The surface this binder covers is mostly greasy and aromatic. Phenylalanines and tyrosines from the target's helices form a broad patch, one strand offers an exposed edge, and a nearby loop adds negative charge. The target is an AMP-dependent synthetase/ligase domain-containing protein from Enterococcus, and the sequence shown may be only one domain of it.

Target sequence: MMETITYSPLNLFTNFQEAAANFSETPIIFDEPLSAFPELGLETTYKKCCESVLKRAYQLAHLGVKSGDKVIIYKSSAFDTYLLAVSVSYLGAVPVMTSYHLPTTTMEVFIDRLEDPFILFDDETKKRVREISNGTKSKQIPNPWC

The binder is a 71-residue minibinder. Its second helix lies across the aromatic patch, and its last strand pairs with the exposed edge.

Starting design: MIEIEKFGDDEYELRLPGGARVIYRRKDVDKVRSFVEEVSSIADPFLVLAYLFQLWASGEVAPQKLRFRRD

Computed backbone of the complex, before any changes:
Amino acid sequence: MMETITYSPLNLFTNFQEAAANFSETPIIFDEPLSAFPELGLETTYKKCCESVLKRAYQLAHLGVKSGDKVIIYKSSAFDTYLLAVSVSYLGAVPVMTSYHLPTTTMEVFIDRLEDPFILFDDETKKRVREISNGTKSKQIPNPWC
Amino acid sequence: MIEIEKFGDDEYELRLPGGARVIYRRKDVDKVRSFVEEVSSIADPFLVLAYLFQLWASGEVAPQKLRFRRD
């Protein structure tokens, strides 16, 4: 069973922000737009990623994510999965990173264990999310919500 | 074990856990490889990325370019 990760000693937002300060102009290139961060386009910088992370944190707060909440990130592997975790961390919530290959039965266990978590998902996992038998015990947010 | 590809004359692309691909100059490649392999032995892919940002915050290595591909 995969353990829920708490990043108190590695504060995701603080480390992300400090790395951006050191390498703000380092280019970041995508082969295709990030579905959770389409405004970043195909070529961006670490500094612009920081700005978008804060915008997503605000949007998540508007949808009801609060400090201490558990937020499962169940989407295809891409850099926007990490950026979403940073956004969740900024709010004081707990990002729960999962492989998008995990079956619905594993997700059902996570939902029961985490007690009413949020679930961020994308087009690649949406069918599996619909198949989760205890899905009503979660608040499901589709990944491309800009 | 991470995959490494020559990206340019003095640039190497390291395929990191979580789908990240980061370009480093040769002088940084071995340190990043050793770091990622050590952290991966004790952590899931999410922690590897978090520790990489900690490494970058330290200034010990200089990422030249970050590339992200979907499989």

Nothing here was measured: the structures and the binding effects are all computed. Each design below is compared with the running best, which changes only when a design is predicted to beat it.

Consider Phe46→Tyr/Pro63→Gly. Does it raise, lower, or preserve binding to the target?

Prediction: Lowers it, by a wide margin. In the starting design, Phe46 on helix 2 packs against the target's Tyr82 and Met97. Pro63, in the loop before the last strand, touches the target's Phe23, and its backbone hydrogen-bonds to Thr26. With both substitutions, the model finds no pose it can trust. Glycine is more flexible than proline, which may loosen the loop, but the pair can't be separated here. The starting design remains the running best.

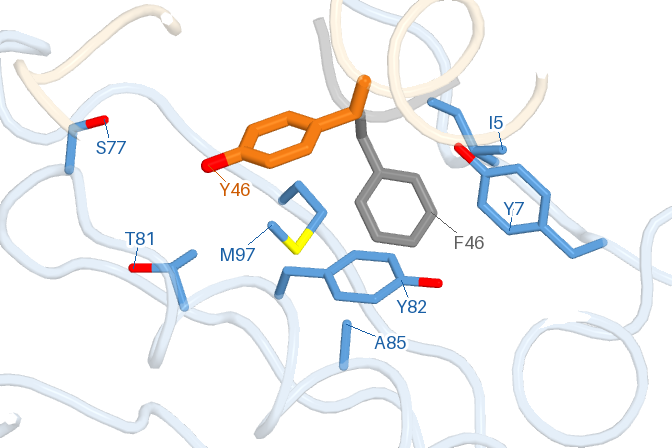
Phe46→Tyr laid onto the earlier design's pose, with the old side chain in gray, the new one in orange and target residues including Tyr82 and Met97 in blue. Dashes in these pictures mark polar contacts in a single prediction; the description keeps to bonds found in a majority of the models.

Can I order Phe46→Ile/Leu66→Ile without worrying about losing binding?

Prediction: Yes, binding should hold steady. Ile46 keeps Met97 of the target but loses Tyr82. Leu66 sits on the last strand, where its backbone pairs with the target's Pro27 and Ile29 while its side chain packs on Ile28 and Tyr46. Ile66 keeps all of that and adds Thr26. One greasy side chain replaces another at both sites, which probably explains the small effect. The running best is unchanged.

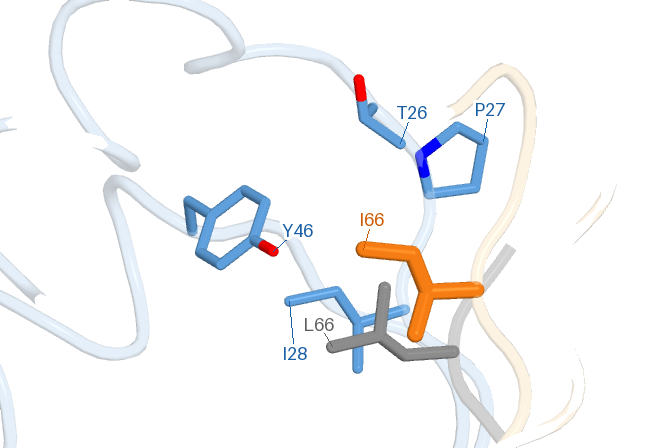
Leu66→Ile beside the target's Thr26, Pro27, Ile28 and Tyr46.

If you tried Leu66→Tyr in the binder, what outcome for binding would you anticipate?

Prediction: A decline, and a large one. This is the same strand position, now changed alone. Leucine's contacts with the target's Ile28 and Tyr46, and its backbone pairing with Pro27 and Ile29, can't be relied on once tyrosine is there, because the modelled complex loses its confident pose. Tyrosine is larger than leucine and carries a polar hydroxyl, so it may simply not suit this greasy spot. The design is set aside.

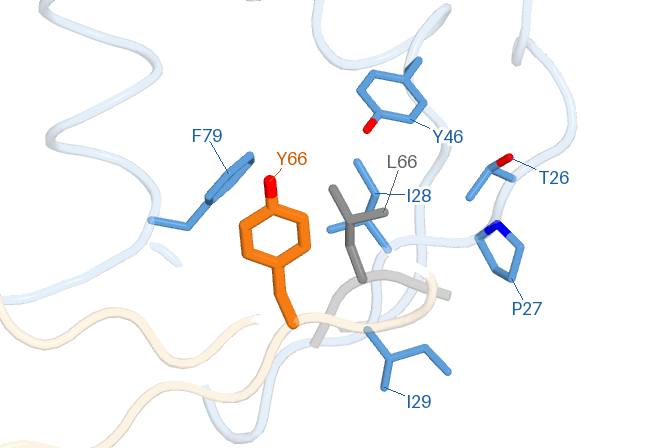
Leu66→Tyr, with target residues including Ile28, Tyr46 and Phe79.

Consider Trp56→Phe/Lys65→Ile. Does it raise, lower, or preserve binding to the target?

Prediction: Raises it, by a wide margin. Trp56, on helix 2, packs on the target's Phe23 and Tyr46. Phe56 keeps both, adds Ala19, and retains the backbone hydrogen bond to Asn22. On the last strand, residue 65 touches Ile29 before and after, while the unchanged Pro63 gains Thr26. A smaller aromatic at 56 and a greasy residue facing Ile29 both look reasonable, though the gain belongs to the pair. This design becomes the running best.

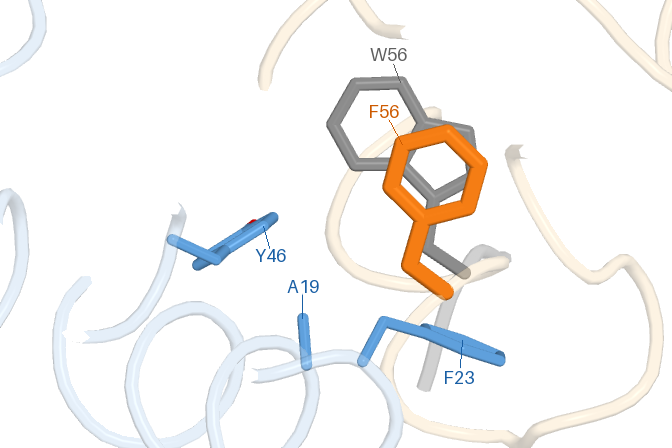
Trp56→Phe among the target's Ala19, Phe23 and Tyr46.

Can I order Leu66→Tyr without worrying about losing binding, now that the background has changed?

Prediction: No, binding likely drops, and far. In the new running best, Leu66 still pairs through its backbone with the target's Pro27 and Ile29 and packs on Ile28. Tyrosine again leaves the model without a dependable pose. The earlier inference still fits: a bulky, partly polar ring is a poor substitute for a compact greasy side chain. Leu66 stays.

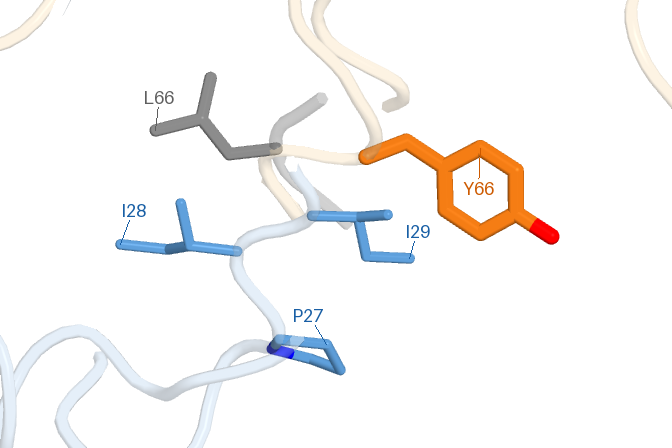
Leu66→Tyr laid onto the earlier design's pose, near the target's Pro27, Ile28 and Ile29.

If you tried Phe46→His/Ala62→Gly in the binder, what outcome for binding would you anticipate?

Prediction: A decline, again a large one. His46 still reaches the target's Met97 but gives up Tyr82. In the loop, Ala62 packs on Phe23, whereas Gly62 has no side chain and only grazes it. Both changes trim greasy contact, a plausible reason for the loss, but neither was tested alone. The running best keeps Phe46 and Ala62.

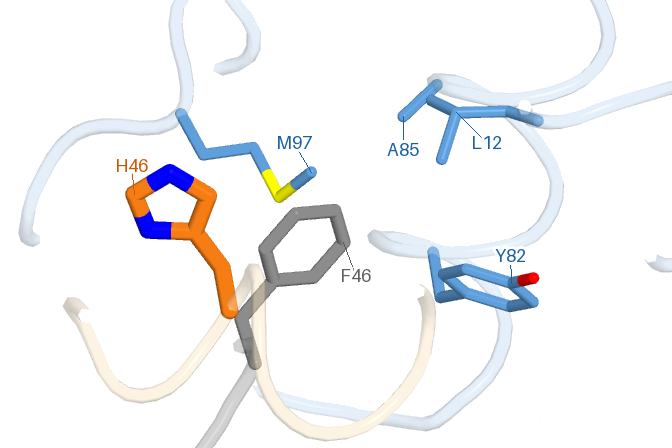
Phe46→His, with target residues including Tyr82 and Met97.

Consider Phe46→Tyr/Phe68→Ile. Does it raise, lower, or preserve binding to the target?

Prediction: Raises it. Tyr46 holds on to the target's Tyr82 and Met97 and adds Thr81. On the last strand, Ile68 keeps its backbone pairing with Ile29 and Asp31 and its packing on Phe30 and Phe79, but loses Ile28. Tyrosine stays aromatic while adding a polar group, which may suit a site containing a threonine. The improvement can't be assigned to one change. Both carry forward in the new running best.

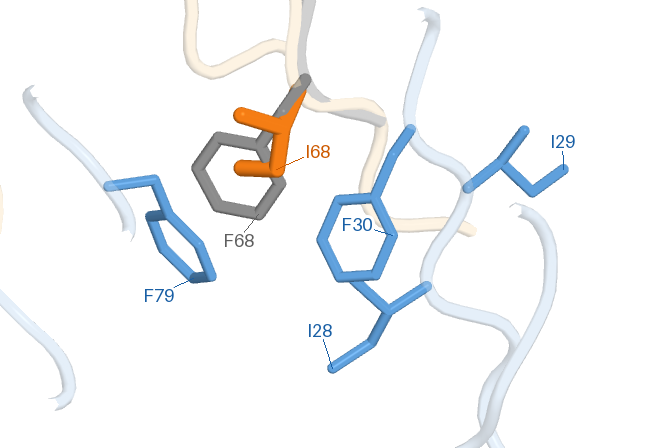
Phe68→Ile beside the target's Ile28, Ile29, Phe30 and Phe79.

Can I order Phe53→His without worrying about losing binding?

Prediction: Yes, binding should improve. Phe53 sits mid-helix, packed among the target's Phe16, Tyr46, Phe79 and Tyr82. His53 gives up Phe79 but hydrogen-bonds to both tyrosines while still packing on them and on Phe16. Histidine is both aromatic and polar, a likely match for a pocket containing two tyrosines. Elsewhere, the binder's own Tyr46 gains packing on Thr98 and a hydrogen bond to its backbone, and Leu66 picks up Phe79. As the only substitution, His53 earns the credit and joins the running best.

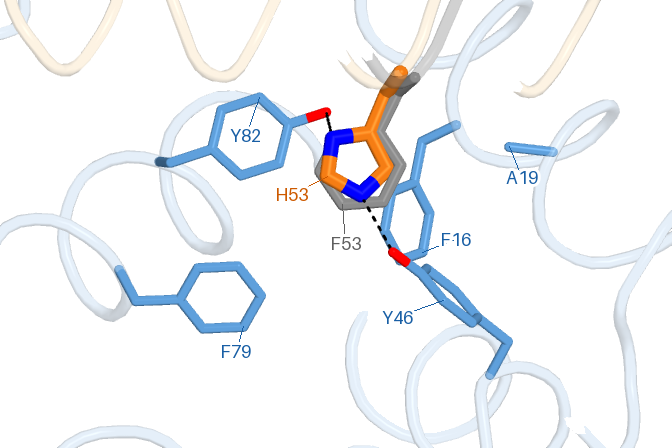
Phe53→His among target residues including Phe16, Tyr46 and Tyr82.

If you tried Gly59→Gln in the binder, what outcome for binding would you anticipate?

Prediction: A decline, and a steep one. Gly59 lies in the loop after helix 2, only brushing the target's Asn22 and Phe23. Gln59 makes no lasting contact with the target, and the whole binder settles into a different pose. Glutamine is bigger and more polar than glycine, but the contacts don't show why the pose moves. The substitution is dropped.

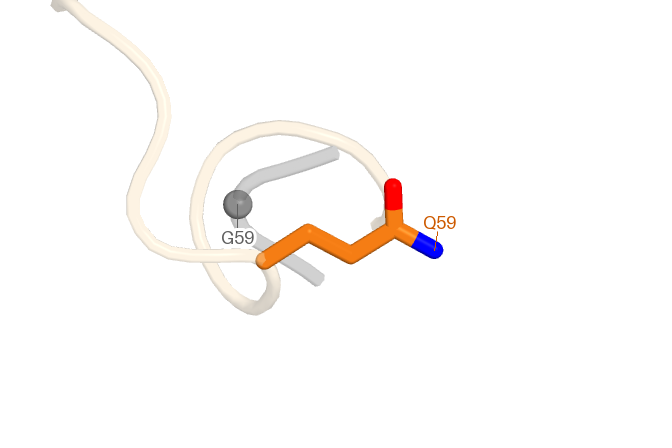
Gly59→Gln, with the old binder laid onto the new pose and no target residue close enough to be drawn.

Consider Phe56→Leu. Does it raise, lower, or preserve binding to the target?

Prediction: Preserves it. Leu56 still packs on the target's Ala19 and Phe23, and its backbone still bonds to Asn22. Only the contact with the target's Tyr46 disappears. Leucine is greasy like phenylalanine, which may be enough here even without a ring. With no clear gain, Phe56 remains in the running best.

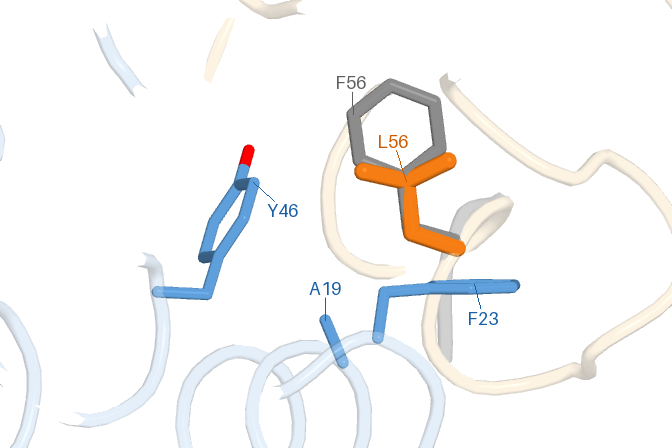
Phe56→Leu beside the target's Ala19, Phe23 and Tyr46.

Can I order Ala62→Thr/Ile68→Leu without worrying about losing binding?

Prediction: Yes, binding should hold steady. Thr62 packs on the target's Phe23 just as Ala62 does. Leu68 keeps the backbone pairing with Ile29 and Asp31, stays against Phe30 and Phe79, and gains Ile28, while neighboring Leu66 loses Phe79. Swapping one aliphatic residue for another on the strand is a mild change, consistent with the level result. The running best is not replaced.

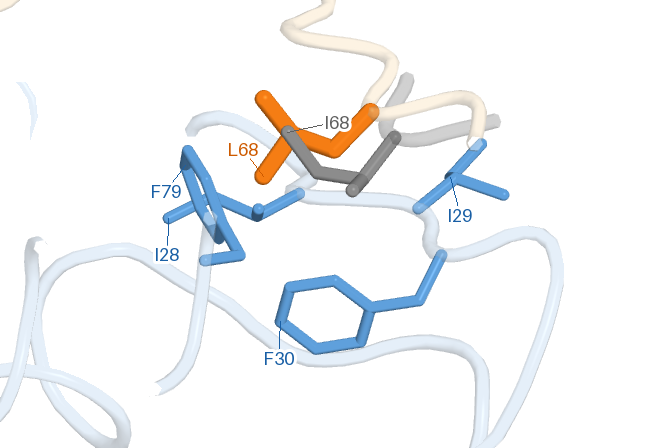
Ile68→Leu beside the target's Ile28, Ile29, Phe30 and Phe79.

If you tried Gly59→Val in the binder, what outcome for binding would you anticipate?

Prediction: Essentially no change. Val59 packs on the target's Asn22, where Gly59 had only brushed Asn22 and Phe23. So a side chain can be accommodated at this loop position, and size alone is unlikely to explain the glutamine result. The added contact brings no clear predicted benefit, and glycine stays.

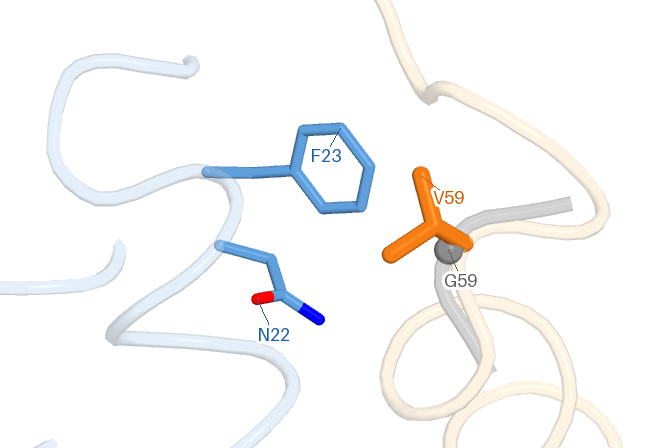
Gly59→Val beside the target's Asn22 and Phe23.

Consider Phe56→Gln/Gly59→Leu. Does it raise, lower, or preserve binding to the target?

Prediction: Lowers it. Gln56 keeps its backbone bond to Asn22 and its touch on Phe23, and hydrogen-bonds to the target's Tyr46, but loses Ala19. Leu59 packs on Asn22 and Phe23. Meanwhile, the binder's Tyr46 leaves Thr98 for Tyr82. A polar side chain in a greasy spot is one plausible cost, since leucine at 56 was tolerated, but Leu59 was never tested alone. The running best stands.

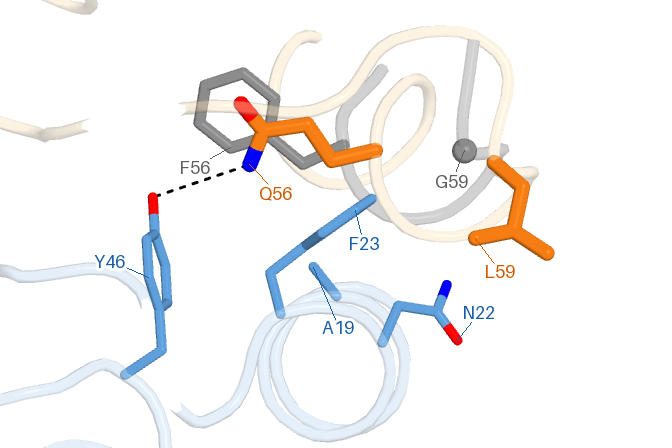
Phe56→Gln and Gly59→Leu near the target's Ala19, Asn22, Phe23 and Tyr46.

Can I order Leu49→Met/Arg70→Pro without worrying about losing binding?

Prediction: Yes, binding should hold steady. On helix 2, Met49 packs on the target's Phe79 and Tyr82 exactly as Leu49 does. Near the end of the chain, Arg70 forms a salt bridge with Glu32. Pro70 can't, since it has no charge, but it rests against Asp31 and Glu32. That salt bridge may therefore contribute little. Neither change is carried forward.

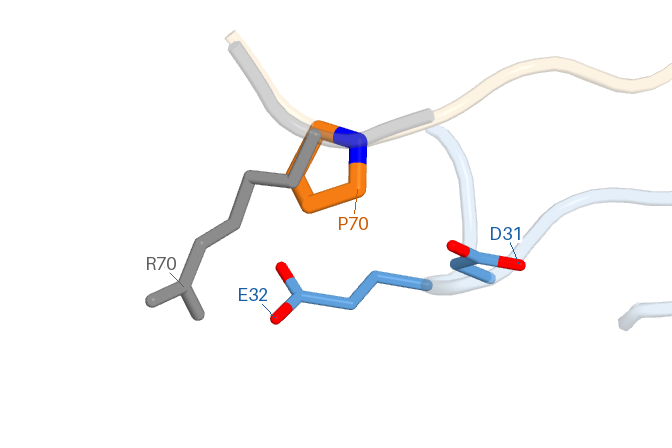
Arg70→Pro beside the target's Asp31 and Glu32.

If you tried Ile65→Ala in the binder, what outcome for binding would you anticipate?

Prediction: Essentially no change. Ile65 packs on the target's Ile29; the smaller Ala65 loses that and only skims Thr26 and Pro27. The binder's Tyr51 picks up the target's Tyr7, which might offset some of the loss. Either way, the greasy side chain at 65 doesn't look essential. Ile65 stays in the running best.

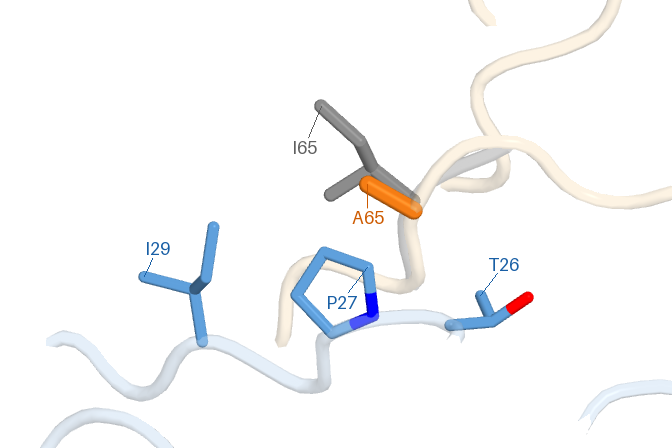
Ile65→Ala beside the target's Thr26, Pro27 and Ile29.

Consider Phe56→Ser/Ala57→Ser. Does it raise, lower, or preserve binding to the target?

Prediction: Lowers it, by a wide margin. These helix neighbors both bond to Asn22 through their backbones. Phe56 also packs on the target's Ala19, Phe23 and Tyr46, and Ala57 on Asn15 and Glu18. With two serines, no trustworthy pose emerges. Serine is small and polar, so losing the greasy bulk of Phe56 is a likely contributor, though the two changes came together. The running best keeps both original residues.

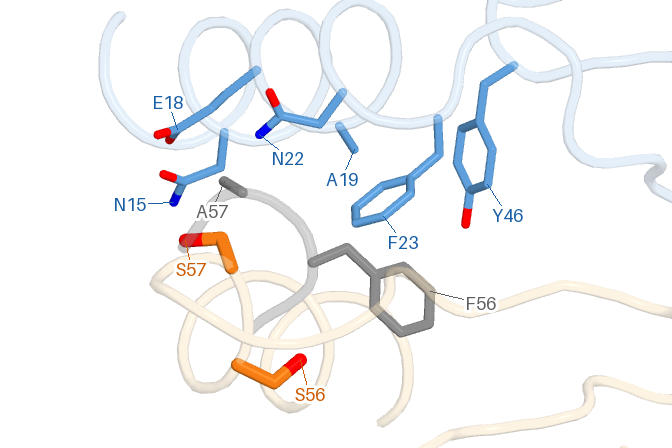
Phe56→Ser and Ala57→Ser, with target residues including Glu18, Ala19, Asn22 and Phe23.

Can I order Tyr46→Phe/Gln64→Leu without worrying about losing binding?

Prediction: Yes, binding should hold steady. The binder's Tyr46 packs on the target's Ala78, Thr81, Met97, Thr98 and Ser99, and its side chain hydrogen-bonds to the backbone of Thr98. Phe46 lacks the hydroxyl and loses that bond along with Ser99, but keeps the other four contacts. Residue 64, at the start of the last strand, merely skirts Thr26 and Pro27 either way. The shared aromatic ring may matter more than the hydroxyl. The running best stays put.

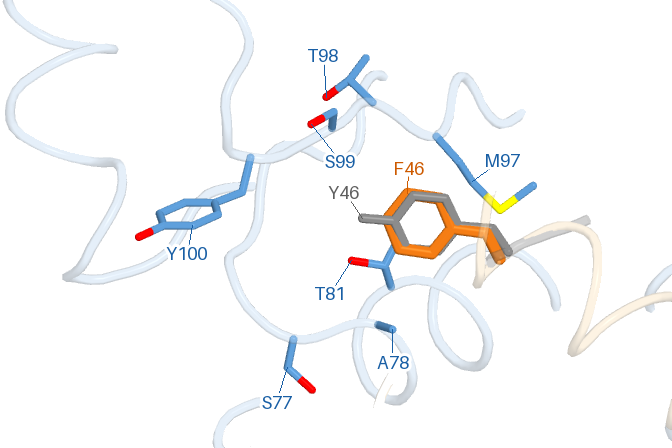
Tyr46→Phe, with target residues including Ala78, Thr81, Met97 and Thr98.

If you tried Ile68→Glu in the binder, what outcome for binding would you anticipate?

Prediction: Essentially no change. Glu68 keeps the strand pairing with Ile29 and Asp31. Its side chain stays on Phe79, trades Phe30 for Ala78, and hydrogen-bonds to the backbone of Phe79. The binder's Tyr46 shifts from Thr98 toward Ser77 and the backbone of Ala78. The new polar contacts may make up for the greasy ones lost. Ile68 is retained.

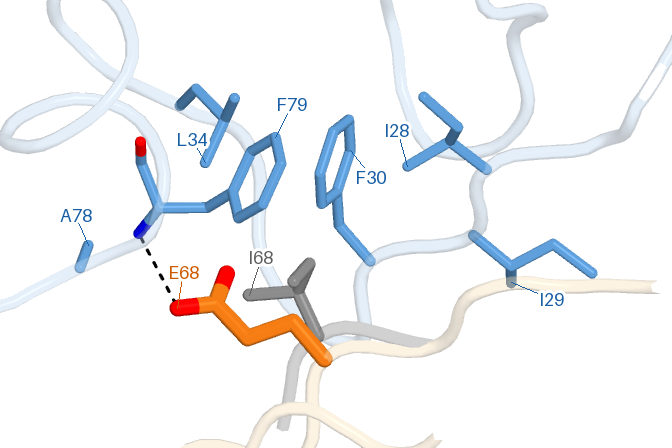
Ile68→Glu, with target residues including Ile29, Phe30, Ala78 and Phe79.

The overall best is therefore the design carrying Phe46→Tyr, Phe53→His, Trp56→Phe, Lys65→Ile and Phe68→Ile. It is predicted to bind far better than the starting design, with a confidently modelled interface.

Final design: MIEIEKFGDDEYELRLPGGARVIYRRKDVDKVRSFVEEVSSIADPYLVLAYLHQLFASGEVAPQILRIRRD

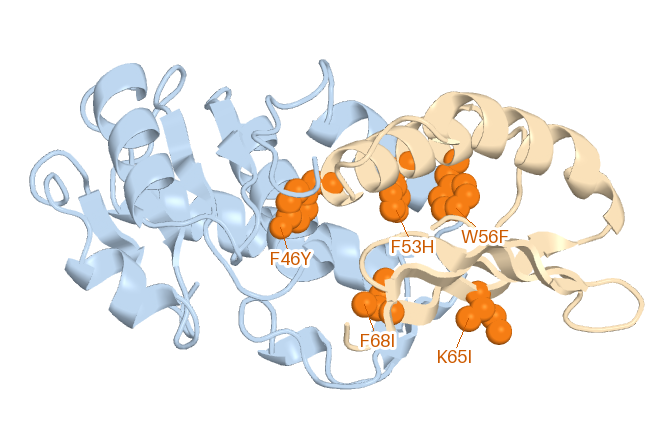
The whole final complex, with the target in pale blue, the binder in pale orange and the side chains that differ from the start as orange spheres.

What does this target want from a binder? The predictions favor a helix that meets the aromatic patch and a strand that pairs with the exposed edge. On the helix, position 53 favors histidine over phenylalanine, the clearest single gain, where it can bond to the target's Tyr46 and Tyr82. Position 56 favors a greasy side chain: phenylalanine and leucine both serve, while glutamine and serine appeared only in losing pairs. Position 46 works with tyrosine or phenylalanine, and isoleucine was tolerated in a pair; histidine appeared only in a losing one.

On the strand, position 66 needs a compact aliphatic residue, leucine or isoleucine, and tyrosine should be avoided. Positions 65 and 68 are more forgiving: alanine holds at 65, and even glutamate holds at 68, where the backbone pairing persists. Arg69 bridges to the target's Asp31 but was never varied, so its importance is open, while Arg70 looks replaceable.

In the connecting loop, keep glycine or valine at 59 and avoid glutamine. Be cautious about glycine at 62 or 63, since both appeared in designs predicted to fall sharply, though always alongside a second change.